The target was a heavy-metal-associated domain-containing protein from Bacteroidota, and the sequence used may be just one domain of it.

Target sequence: MRTILLFMSLFVALNINAQDKGVKTATIAVKGNCEECKKRIENAADIKGVKLAVWDETTQAVTVTYKTDKVTLEQIEKAIAASGHDVGSIKGNDVSYNKLPSCCKYRDKKCELPKK

The binder was a nanobody, which began as: QVQLQESGGGLVQAGGSLRLSCAASGRTDSIITMGWFRQAPGKEREFVAAVGVLAGSPYNADSVKGRFTISRDNAKNTVSLQMNSLKPEDTAVYYCAATVLRSLRRTAKYYWGQGTQVTVSS

Co-folded model of the target and the binder:
Amino acid sequence: MRTILLFMSLFVALNINAQDKGVKTATIAVKGNCEECKKRIENAADIKGVKLAVWDETTQAVTVTYKTDKVTLEQIEKAIAASGHDVGSIKGNDVSYNKLPSCCKYRDKKCELPKK
Amino acid sequence: QVQLQESGGGLVQAGGSLRLSCAASGRTDSIITMGWFRQAPGKEREFVAAVGVLAGSPYNADSVKGRFTISRDNAKNTVSLQMNSLKPEDTAVYYCAATVLRSLRRTAKYYWGQGTQVTVSS
């Protein structure tokens, strides 16, 4: 009985050590113009295995934290591109892009947001 | 806090090259992205190039693709911007920036250098 419990404890310890290697943070270029773009990008990036996604308009990039045993960076990129946003070298899906609100039409330079 | 020290600005003829450098100090372990922005007289500050400190490929604004290359030295918390084939339109104050992620607020906080002047003469 106690010998089996010791083996179970050892397996738990090994799993804990593997957890540190199973999570990565990466910064991916993602084009967008506004707060609605931020929400859309972050929602699109939030697929199974993604723990956090934060898009920033100023750097034109999303920072993602994800479980490497559940999702790849390529899968996250493809999910964002499917929503109509350009991701790294991947062009956003044209059909999805054309359905974006005018504020999010970043290929036309920028949203018509009030300037200062 | 995070402090940024820029170097390498100056005057160069069109077609020439210049290399900017930026060193981060202070609480650098929280930095997720470092990069460069620029502001020409009478214009808004614009993004030039950046790279993730932890992971991610370098990326550039379209206006400088093929001419500017950002590189990172994690051991020194330094980023460099190699600027080739310079044009008069590249004349601006160049600012180093570092971002720290505010996970609970789902936002980024920025730290800025004081800027370095790059002037490209025709």
């Amino acid at each position: 009985m106690r010998t089996i419990l010791l083996f179970m404890s050892l397996f738990v310890a090994l799993n804990i050590n593997a957890q540190d290697k199973g999570v990565k943070t990466a910064t991916i270029a993602v084009k967008g113009n506004c707060e609605e773009c931020k929400k859309r990008i972050e929602n699109a990036a939030d697929i199974k295995g993604v723990k956090l996604a934060v898009w920033d308009e100023t750097t034109q990039a999303v920072t993602v934290t994800y479980k490497t045993d559940k999702v790849t960076l390529e899968q996250i990129e493809k999910a964002i591109a499917a929503s109509g946003h350009d991701v790294g070298s991947i062009k956003g899906n044209d059909v999805s892009y054309n359905k974006l609100p005018s504020c999010c039409k970043y290929r036309d330079k920028k949203c018509e947001l009030p300037k200062k | 806090q995070v402090q940024l020290q820029e170097s390498g600005g100056g005057l160069v003829q069109a077609g020439g090259s210049l290399r900017l450098s930026c060193a981060a100090s202070g609480r650098t372990d929280s930095i997720i992205t470092m990069g460069w922005f620029r502001q020409a007289p009478g214009k808004e500050r614009e993004f030039v190039a950046a790279v993730g400190v932890l992971a991610g490929s370098p990326y550039n604004a379209d206006s400088v693709k093929g001419r500017f290359t950002i590189s990172r030295d994690n051991a020194k918390n330094t980023v460099s911007l190699q600027m080739n084939s310079l044009k008069p339109e590249d004349t601006a104050v160049y600012y180093c920036a570092a971002t720290v992620l505010r996970s609970l607020r789902r936002t980024a906080k920025y730290y800025w250098g004081q800027g370095t002047q790059v002037t490209v003469s025709s």

The site was mostly β-strand and adjoining loops. The nanobody's CDR1 and CDR2 met the target's T25 to A29 stretch, with binder A55 hydrogen bonded to target T27, backbone to backbone. CDR3 lay across the target's V54, D56, T58 and T59. Numbering is sequential along each chain and follows no antibody scheme.

All the structures and binding outcomes here were computed, and none was measured. In each round a script edited the reference, meaning the leading design at that point, and the variant was compared with it.

## Round 1: A55I and L101M

My reading of the prediction is that A55I with L101M left binding about unchanged. In CDR2, the isoleucine kept the alanine's contact with target A26 and its backbone bond to T27, and also reached K24. In CDR3, the methionine added target L52 to the leucine's V54 and T63. The extra reach brought no net benefit, and the starting design remained the reference.

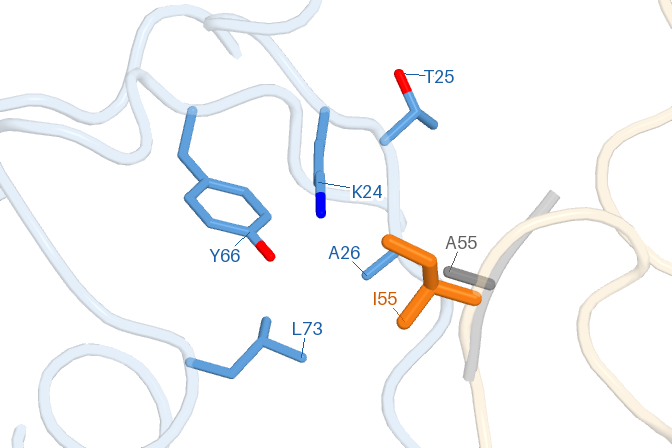
A55I beside target K24, A26 and L73, with the old side chain gray, the new one orange and target residues blue. The close-ups each come from a single predicted structure, whose polar contacts are dashed; the text goes by what most predictions agree on, which may be fewer bonds.

## Round 2: T33S and Y110F

With T33S and Y110F, predicted affinity went sharply down. Binder T33 in CDR1 had hydrogen bonded to target T27, while Y110 in CDR3 had bonded to target D56 and the T59 backbone and rested against T58. The variant could not be placed reliably on the target. Losing the tyrosine hydroxyl is a plausible cause, but so is losing the threonine methyl. Both edits were dropped.

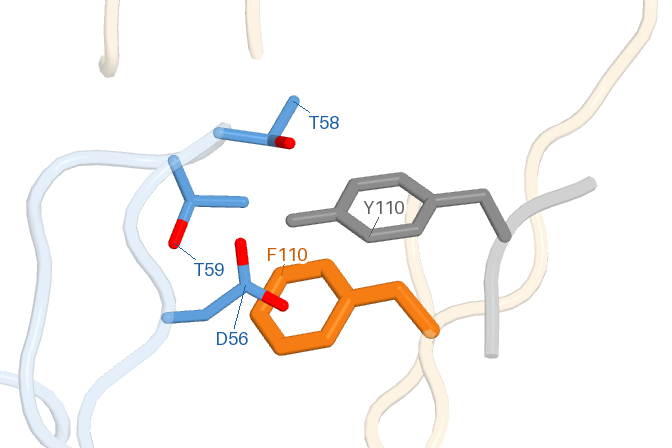
Y110F with target D56, T58 and T59.

## Round 3: L54E

The computed binding call for L54E was a gain. This CDR2 leucine had leaned on target T25, whereas the glutamate hydrogen bonded to the T25 backbone and lay against K24. An acid probably suits this polar spot beside a lysine, although no salt bridge appeared. Binder R106 lost touch with target V54, but the variant became the reference.

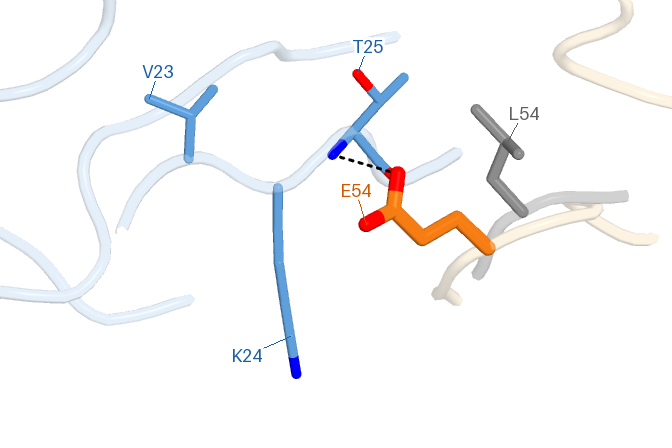
L54E with target V23, K24 and T25.

## Round 4: A108I

A108I, by my reading of the model, strengthened binding. The CDR3 alanine had only grazed target D56, and the isoleucine reached target V54, a natural partner for a branched, nonpolar side chain. Binder L101 and R106 also settled against target L52, while R106 gave up a backbone bond to target K38. I suspect a better-filled hydrophobic patch explains the gain. The edit was kept.

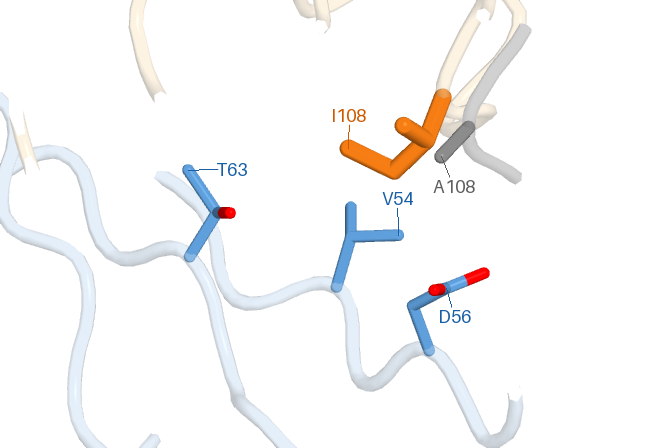
A108I with target V54, D56 and T63.

## Round 5: G52L and L101W

For G52L with L101W, expected affinity fell steeply. Binder G52 in CDR2 had sat just within reach of target T27, and L101 had covered target L52, V54 and T63. No trustworthy complex emerged for the variant. Both edits add considerable bulk, so either could have crowded the interface, and neither was kept.

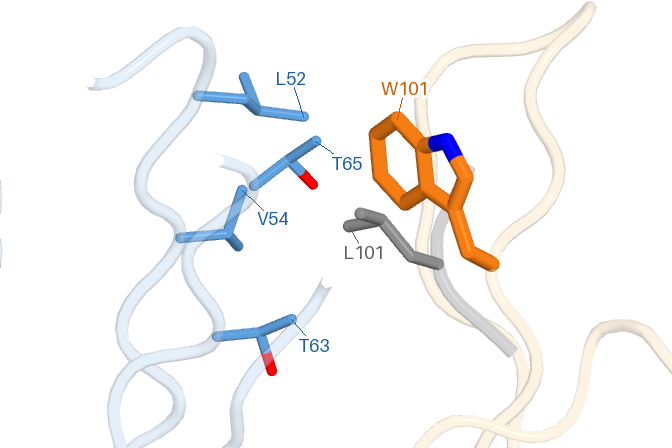
L101W, with the variant laid onto the earlier design's pose, beside target L52, V54, T63 and T65.

## Round 6: R106K

The modelled verdict on R106K was essentially no change. The CDR3 arginine had touched target L52 and hydrogen bonded to the backbone of target A53. Lysine kept only the L52 contact, which suggests the bond contributed little. The reference stood.

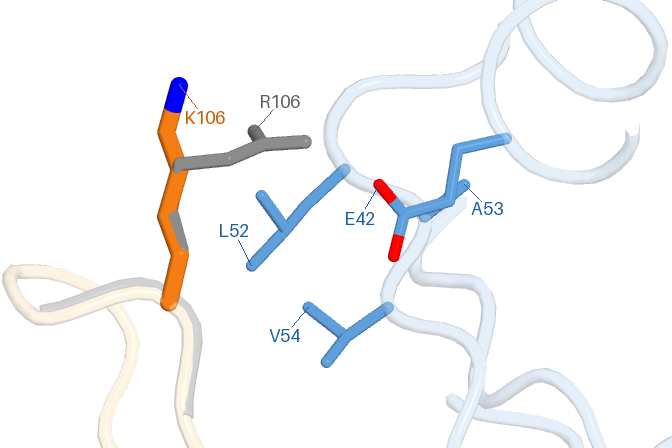
R106K with target E42, L52, A53 and V54.

## Round 7: Y59Q

I take from the prediction that Y59Q weakened binding greatly. The CDR2 tyrosine had covered target A29 and A61 and hydrogen bonded to the backbone of target T59. Glutamine held only A29, and the binder's framework F47 also came away from target T59. A polar amide is probably a poor substitute for a ring over those alanine methyls. The tyrosine stayed.

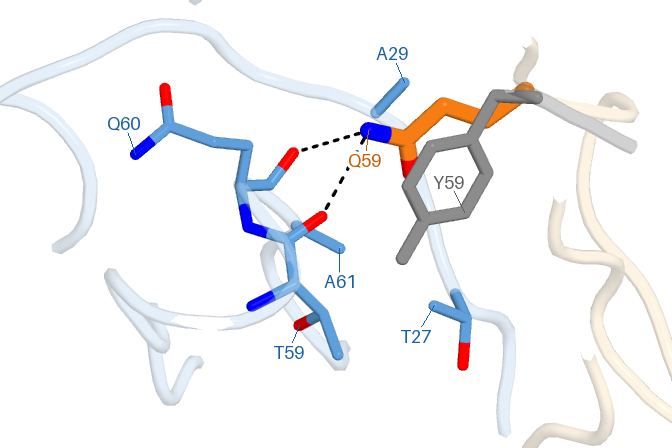
Y59Q with target A29, T59 and A61.

## Round 8: E54Y and G56T

E54Y with G56T sent computed affinity far down. At binder position 54, tyrosine lost the glutamate's K24 contact and T25 backbone bond, and merely brushed target T25. The threonine pressed against target A26 and T27, which the CDR2 glycine had only skimmed. Binder I32, F47 and A55 each lost contact too, as though the loop had been displaced. The blame could not be divided, and both edits were discarded.

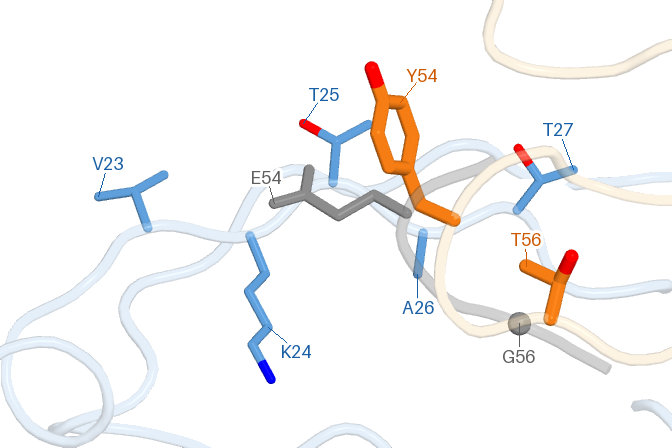
E54Y and G56T with the target stretch from V23 to T27.

## Round 9: Y59M

The predicted call on Y59M was a loss. Methionine covered target A29 and A61 as the tyrosine had, and added T27, but made no bond to the target's T59 backbone. Binder L101 also left target T63. The drop was milder than with glutamine, perhaps because nonpolar contact with A61 survived. The reference was unchanged.

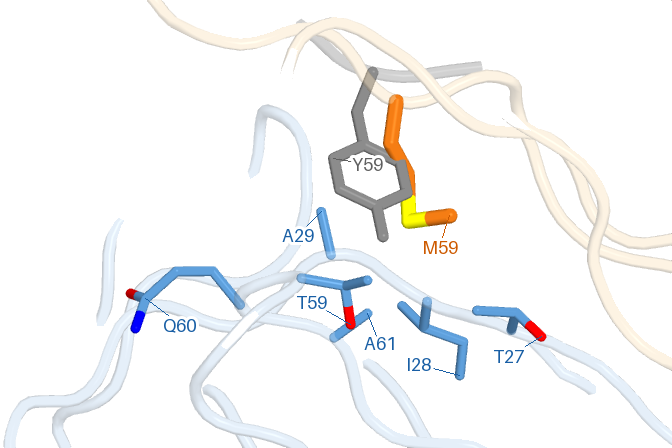
Y59M with target T27, A29, T59 and A61.

## Round 10: G56Y

As I read the model, G56Y weakened binding severely. The glycine had lain lightly against target A26, T27 and L73. The tyrosine found no lasting partner, and neighboring binder A55 lost its backbone bond to target T27. This part of CDR2 probably needs glycine's small size or backbone freedom to meet the strand, so the edit was set aside.

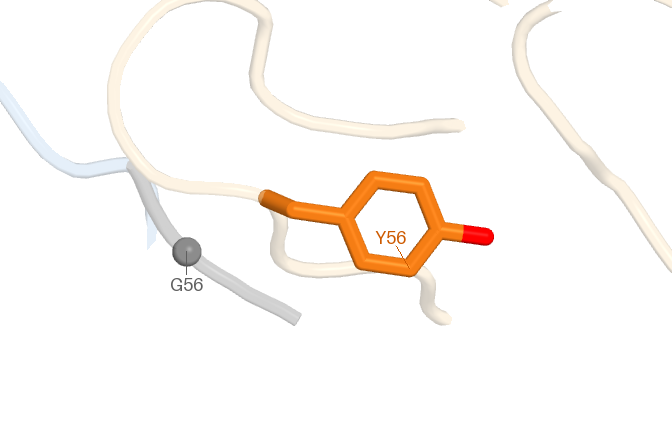
G56Y, with the old binder laid onto the new pose and no target residue close enough to draw.

## Round 11: I32V and Y110H

With I32V and Y110H, predicted affinity went up. In CDR1, valine kept the isoleucine's contacts with target T25 and T63 and added a backbone hydrogen bond to T27. Histidine kept the tyrosine's bond to target D56 and its contact with T58, though it no longer reached T59. The binder's framework W112 arrived at target T58, while binder F47 and L101 left target T59 and T63, respectively. The smaller side chains may have allowed closer seating, but neither edit was tested alone. Both went into the reference.

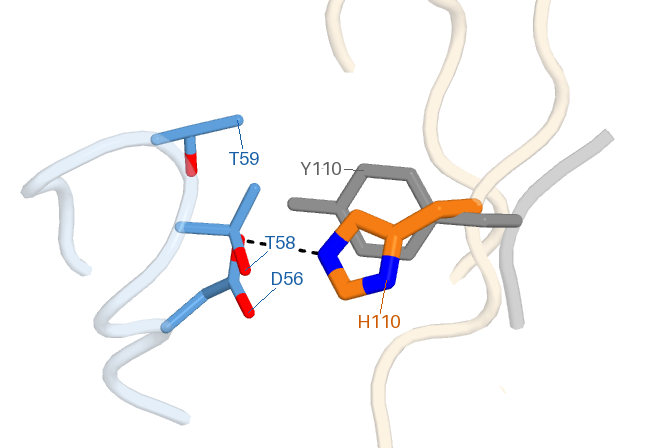
Y110H with target D56, T58 and T59.

## Round 12: G52T

The computed call for G52T was a loss. Threonine made fuller contact with target T27 than the glycine had, but binder V32 and T33 both lost their hydrogen bonds to that residue, and V32 left target T25. Despite new contacts from binder E54 and L101, a side chain here seemed to get in the way of CDR1. The glycine stayed.

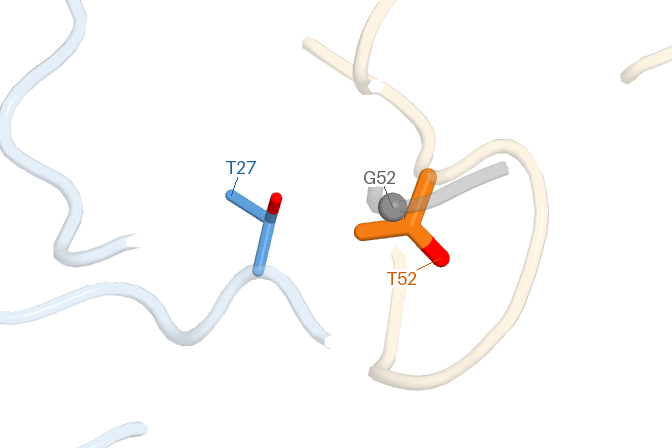
G52T with target T27.

## Round 13: Y59R

My reading is that Y59R greatly weakened modelled binding. Arginine preserved the tyrosine's contact with target A29 and its bond to the T59 backbone, yet lost A61. Binder T33 and W112 also loosened from target T27 and T58, although L101 regained T63. The hydrogen bond was apparently not enough without nonpolar cover for A61, and the edit was dropped.

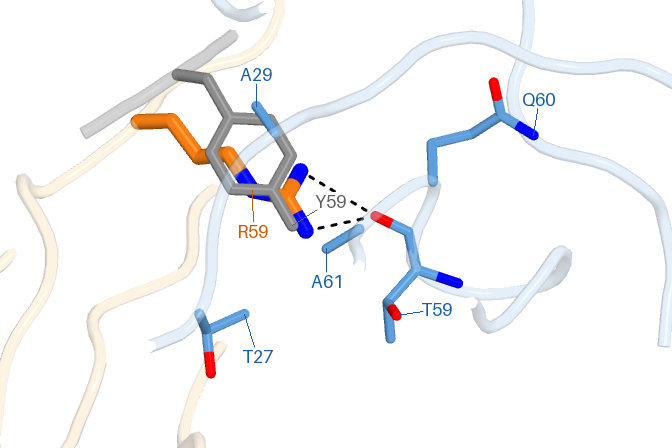
Y59R with target A29, T59 and A61.

## Round 14: R106H

For R106H, expected affinity stayed roughly flat. Histidine rested on target L52 just as the arginine had. Taken with the lysine result, this suggested that the position needed no particular chemistry from arginine. The reference stood.

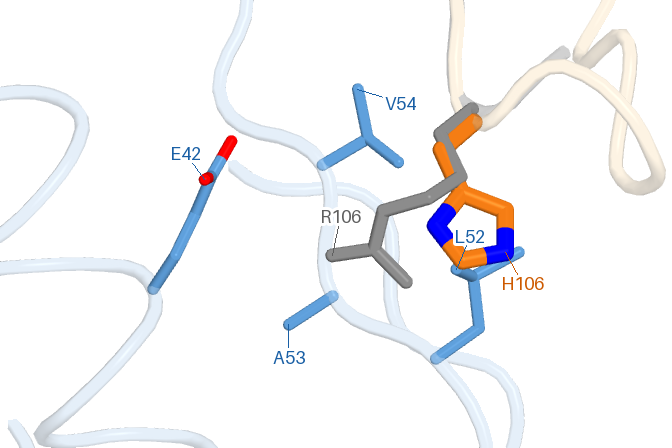
R106H with target E42, L52, A53 and V54.

## Round 15: A55E

The predicted call on A55E was about even. Glutamate retained the alanine's contact with target A26 and backbone bond to T27, and added contact with target L73 and a hydrogen bond to target Y66. The contacts do not explain why those additions brought nothing. As with isoleucine, the backbone pairing survived, and it may be what counts here. The alanine stayed.

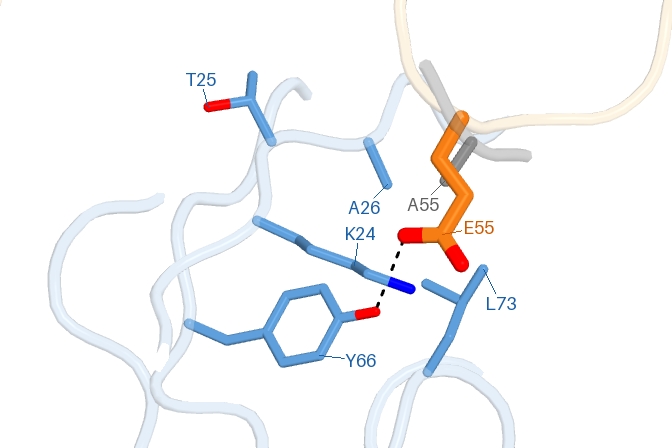
A55E with target A26, Y66 and L73.

## Round 16: T107P

I read the prediction for T107P as leaving binding much as it was. The CDR3 threonine had only brushed target V54, and proline made no consistent contact. Binder L104 replaced R106 against target L52, and L101 regained target T63. The loop seemed to absorb the stiffer residue, but the edit was not adopted.

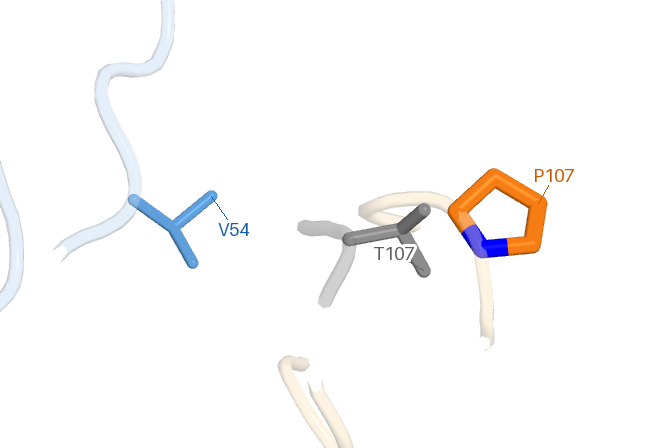
T107P with target V54.

## Round 17: T107I

With T107I, computed affinity was about level. Isoleucine did not turn the threonine's glancing contact with target V54 into anything stable. Binder R106 gained a salt bridge to target E42 and a bond to the A53 backbone, while binder L101 traded target L52 for T63. With no net benefit, the reference stood.

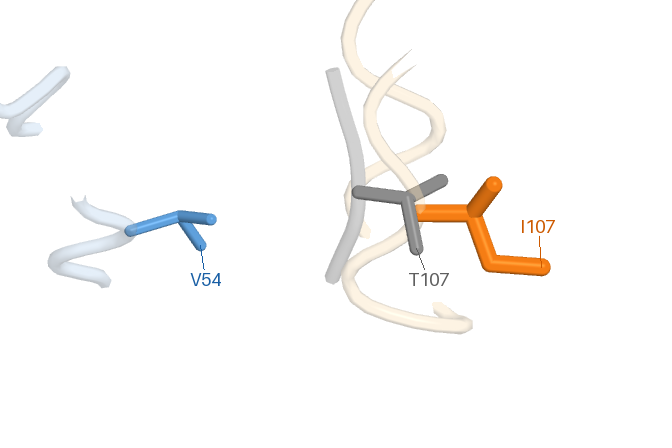
T107I with target V54.

## Round 18: T107K

The modelled call for T107K was no real change. Lysine likewise lost the faint contact with target V54 and found no other. Binder R106 again bonded to target E42 and A53, and L101 touched target T63. Such different residues faring alike suggests that binder position 107 lay outside the working interface. The edit was not kept.

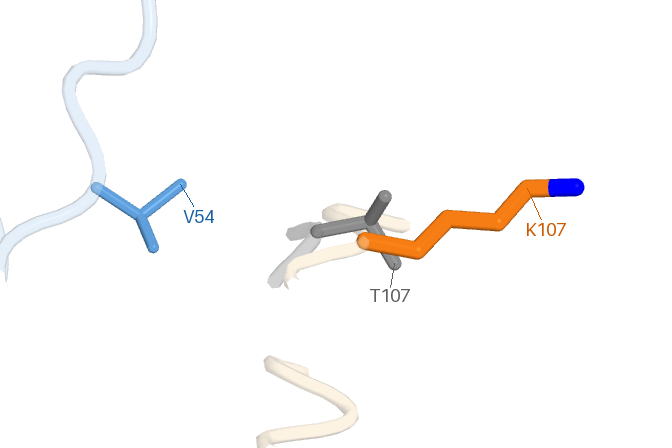
T107K with target V54.

## Round 19: Y59L

From the prediction, I take it that Y59L weakened binding. Leucine kept the tyrosine's contacts with target A29 and A61 but could not bond to the T59 backbone. Like methionine, it cost less than the polar replacements, which had both lost A61. Tyrosine probably did best by supplying both the nonpolar surface and the hydrogen bond, and it stayed.

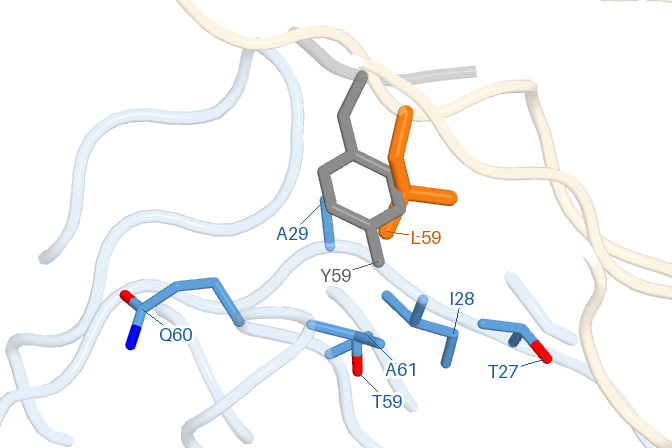
Y59L with target A29, T59 and A61.

## What the target wanted

The best design was the reference from round 11, carrying I32V, L54E, A108I and Y110H. It was predicted to bind far better than the starting nanobody, with a confidently modelled interface.

Final sequence: QVQLQESGGGLVQAGGSLRLSCAASGRTDSIVTMGWFRQAPGKEREFVAAVGVEAGSPYNADSVKGRFTISRDNAKNTVSLQMNSLKPEDTAVYYCAATVLRSLRRTIKHYWGQGTQVTVSS

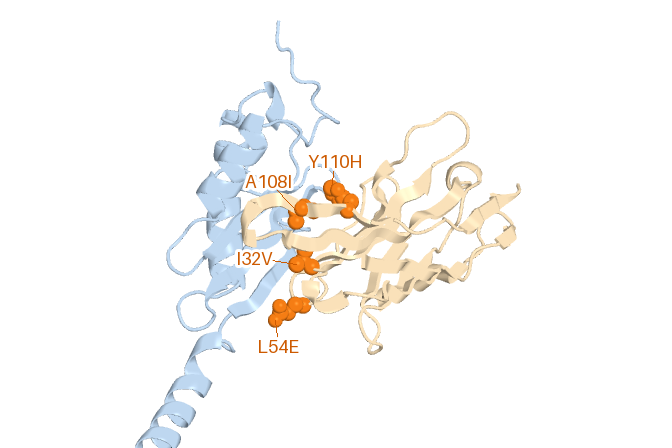
The whole final complex, with the target pale blue, the binder pale orange and side chains that differ from the start as orange spheres.

The predictions favored a binder that lay close along the target's K24 to A29 strand. Binder V32, T33 and A55 all hydrogen bonded to target T27, and an acid at binder position 54 did better than leucine beside K24 and T25. Binder Y59 outperformed every replacement tried, apparently by covering target A29 and A61 while bonding to the T59 backbone.

On the CDR3 side, they favored aliphatic side chains at binder positions 101 and 108, over target L52 and V54. Each successive reference kept a hydrogen-bonding ring at binder position 110 for target D56. From the binder's framework, F37 and W112 met target T58, and D62 formed a salt bridge with K31, though these were never varied.

The predictions argued against replacing binder Y59 or putting side chains on binder G52 and G56. T33S, Y110F, E54Y and L101W were suspect, but each fared badly only as part of a pair. Binder positions 55, 106 and 107 tolerated varied side chains without predicted gain, and extra contacts there did not by themselves make a better design.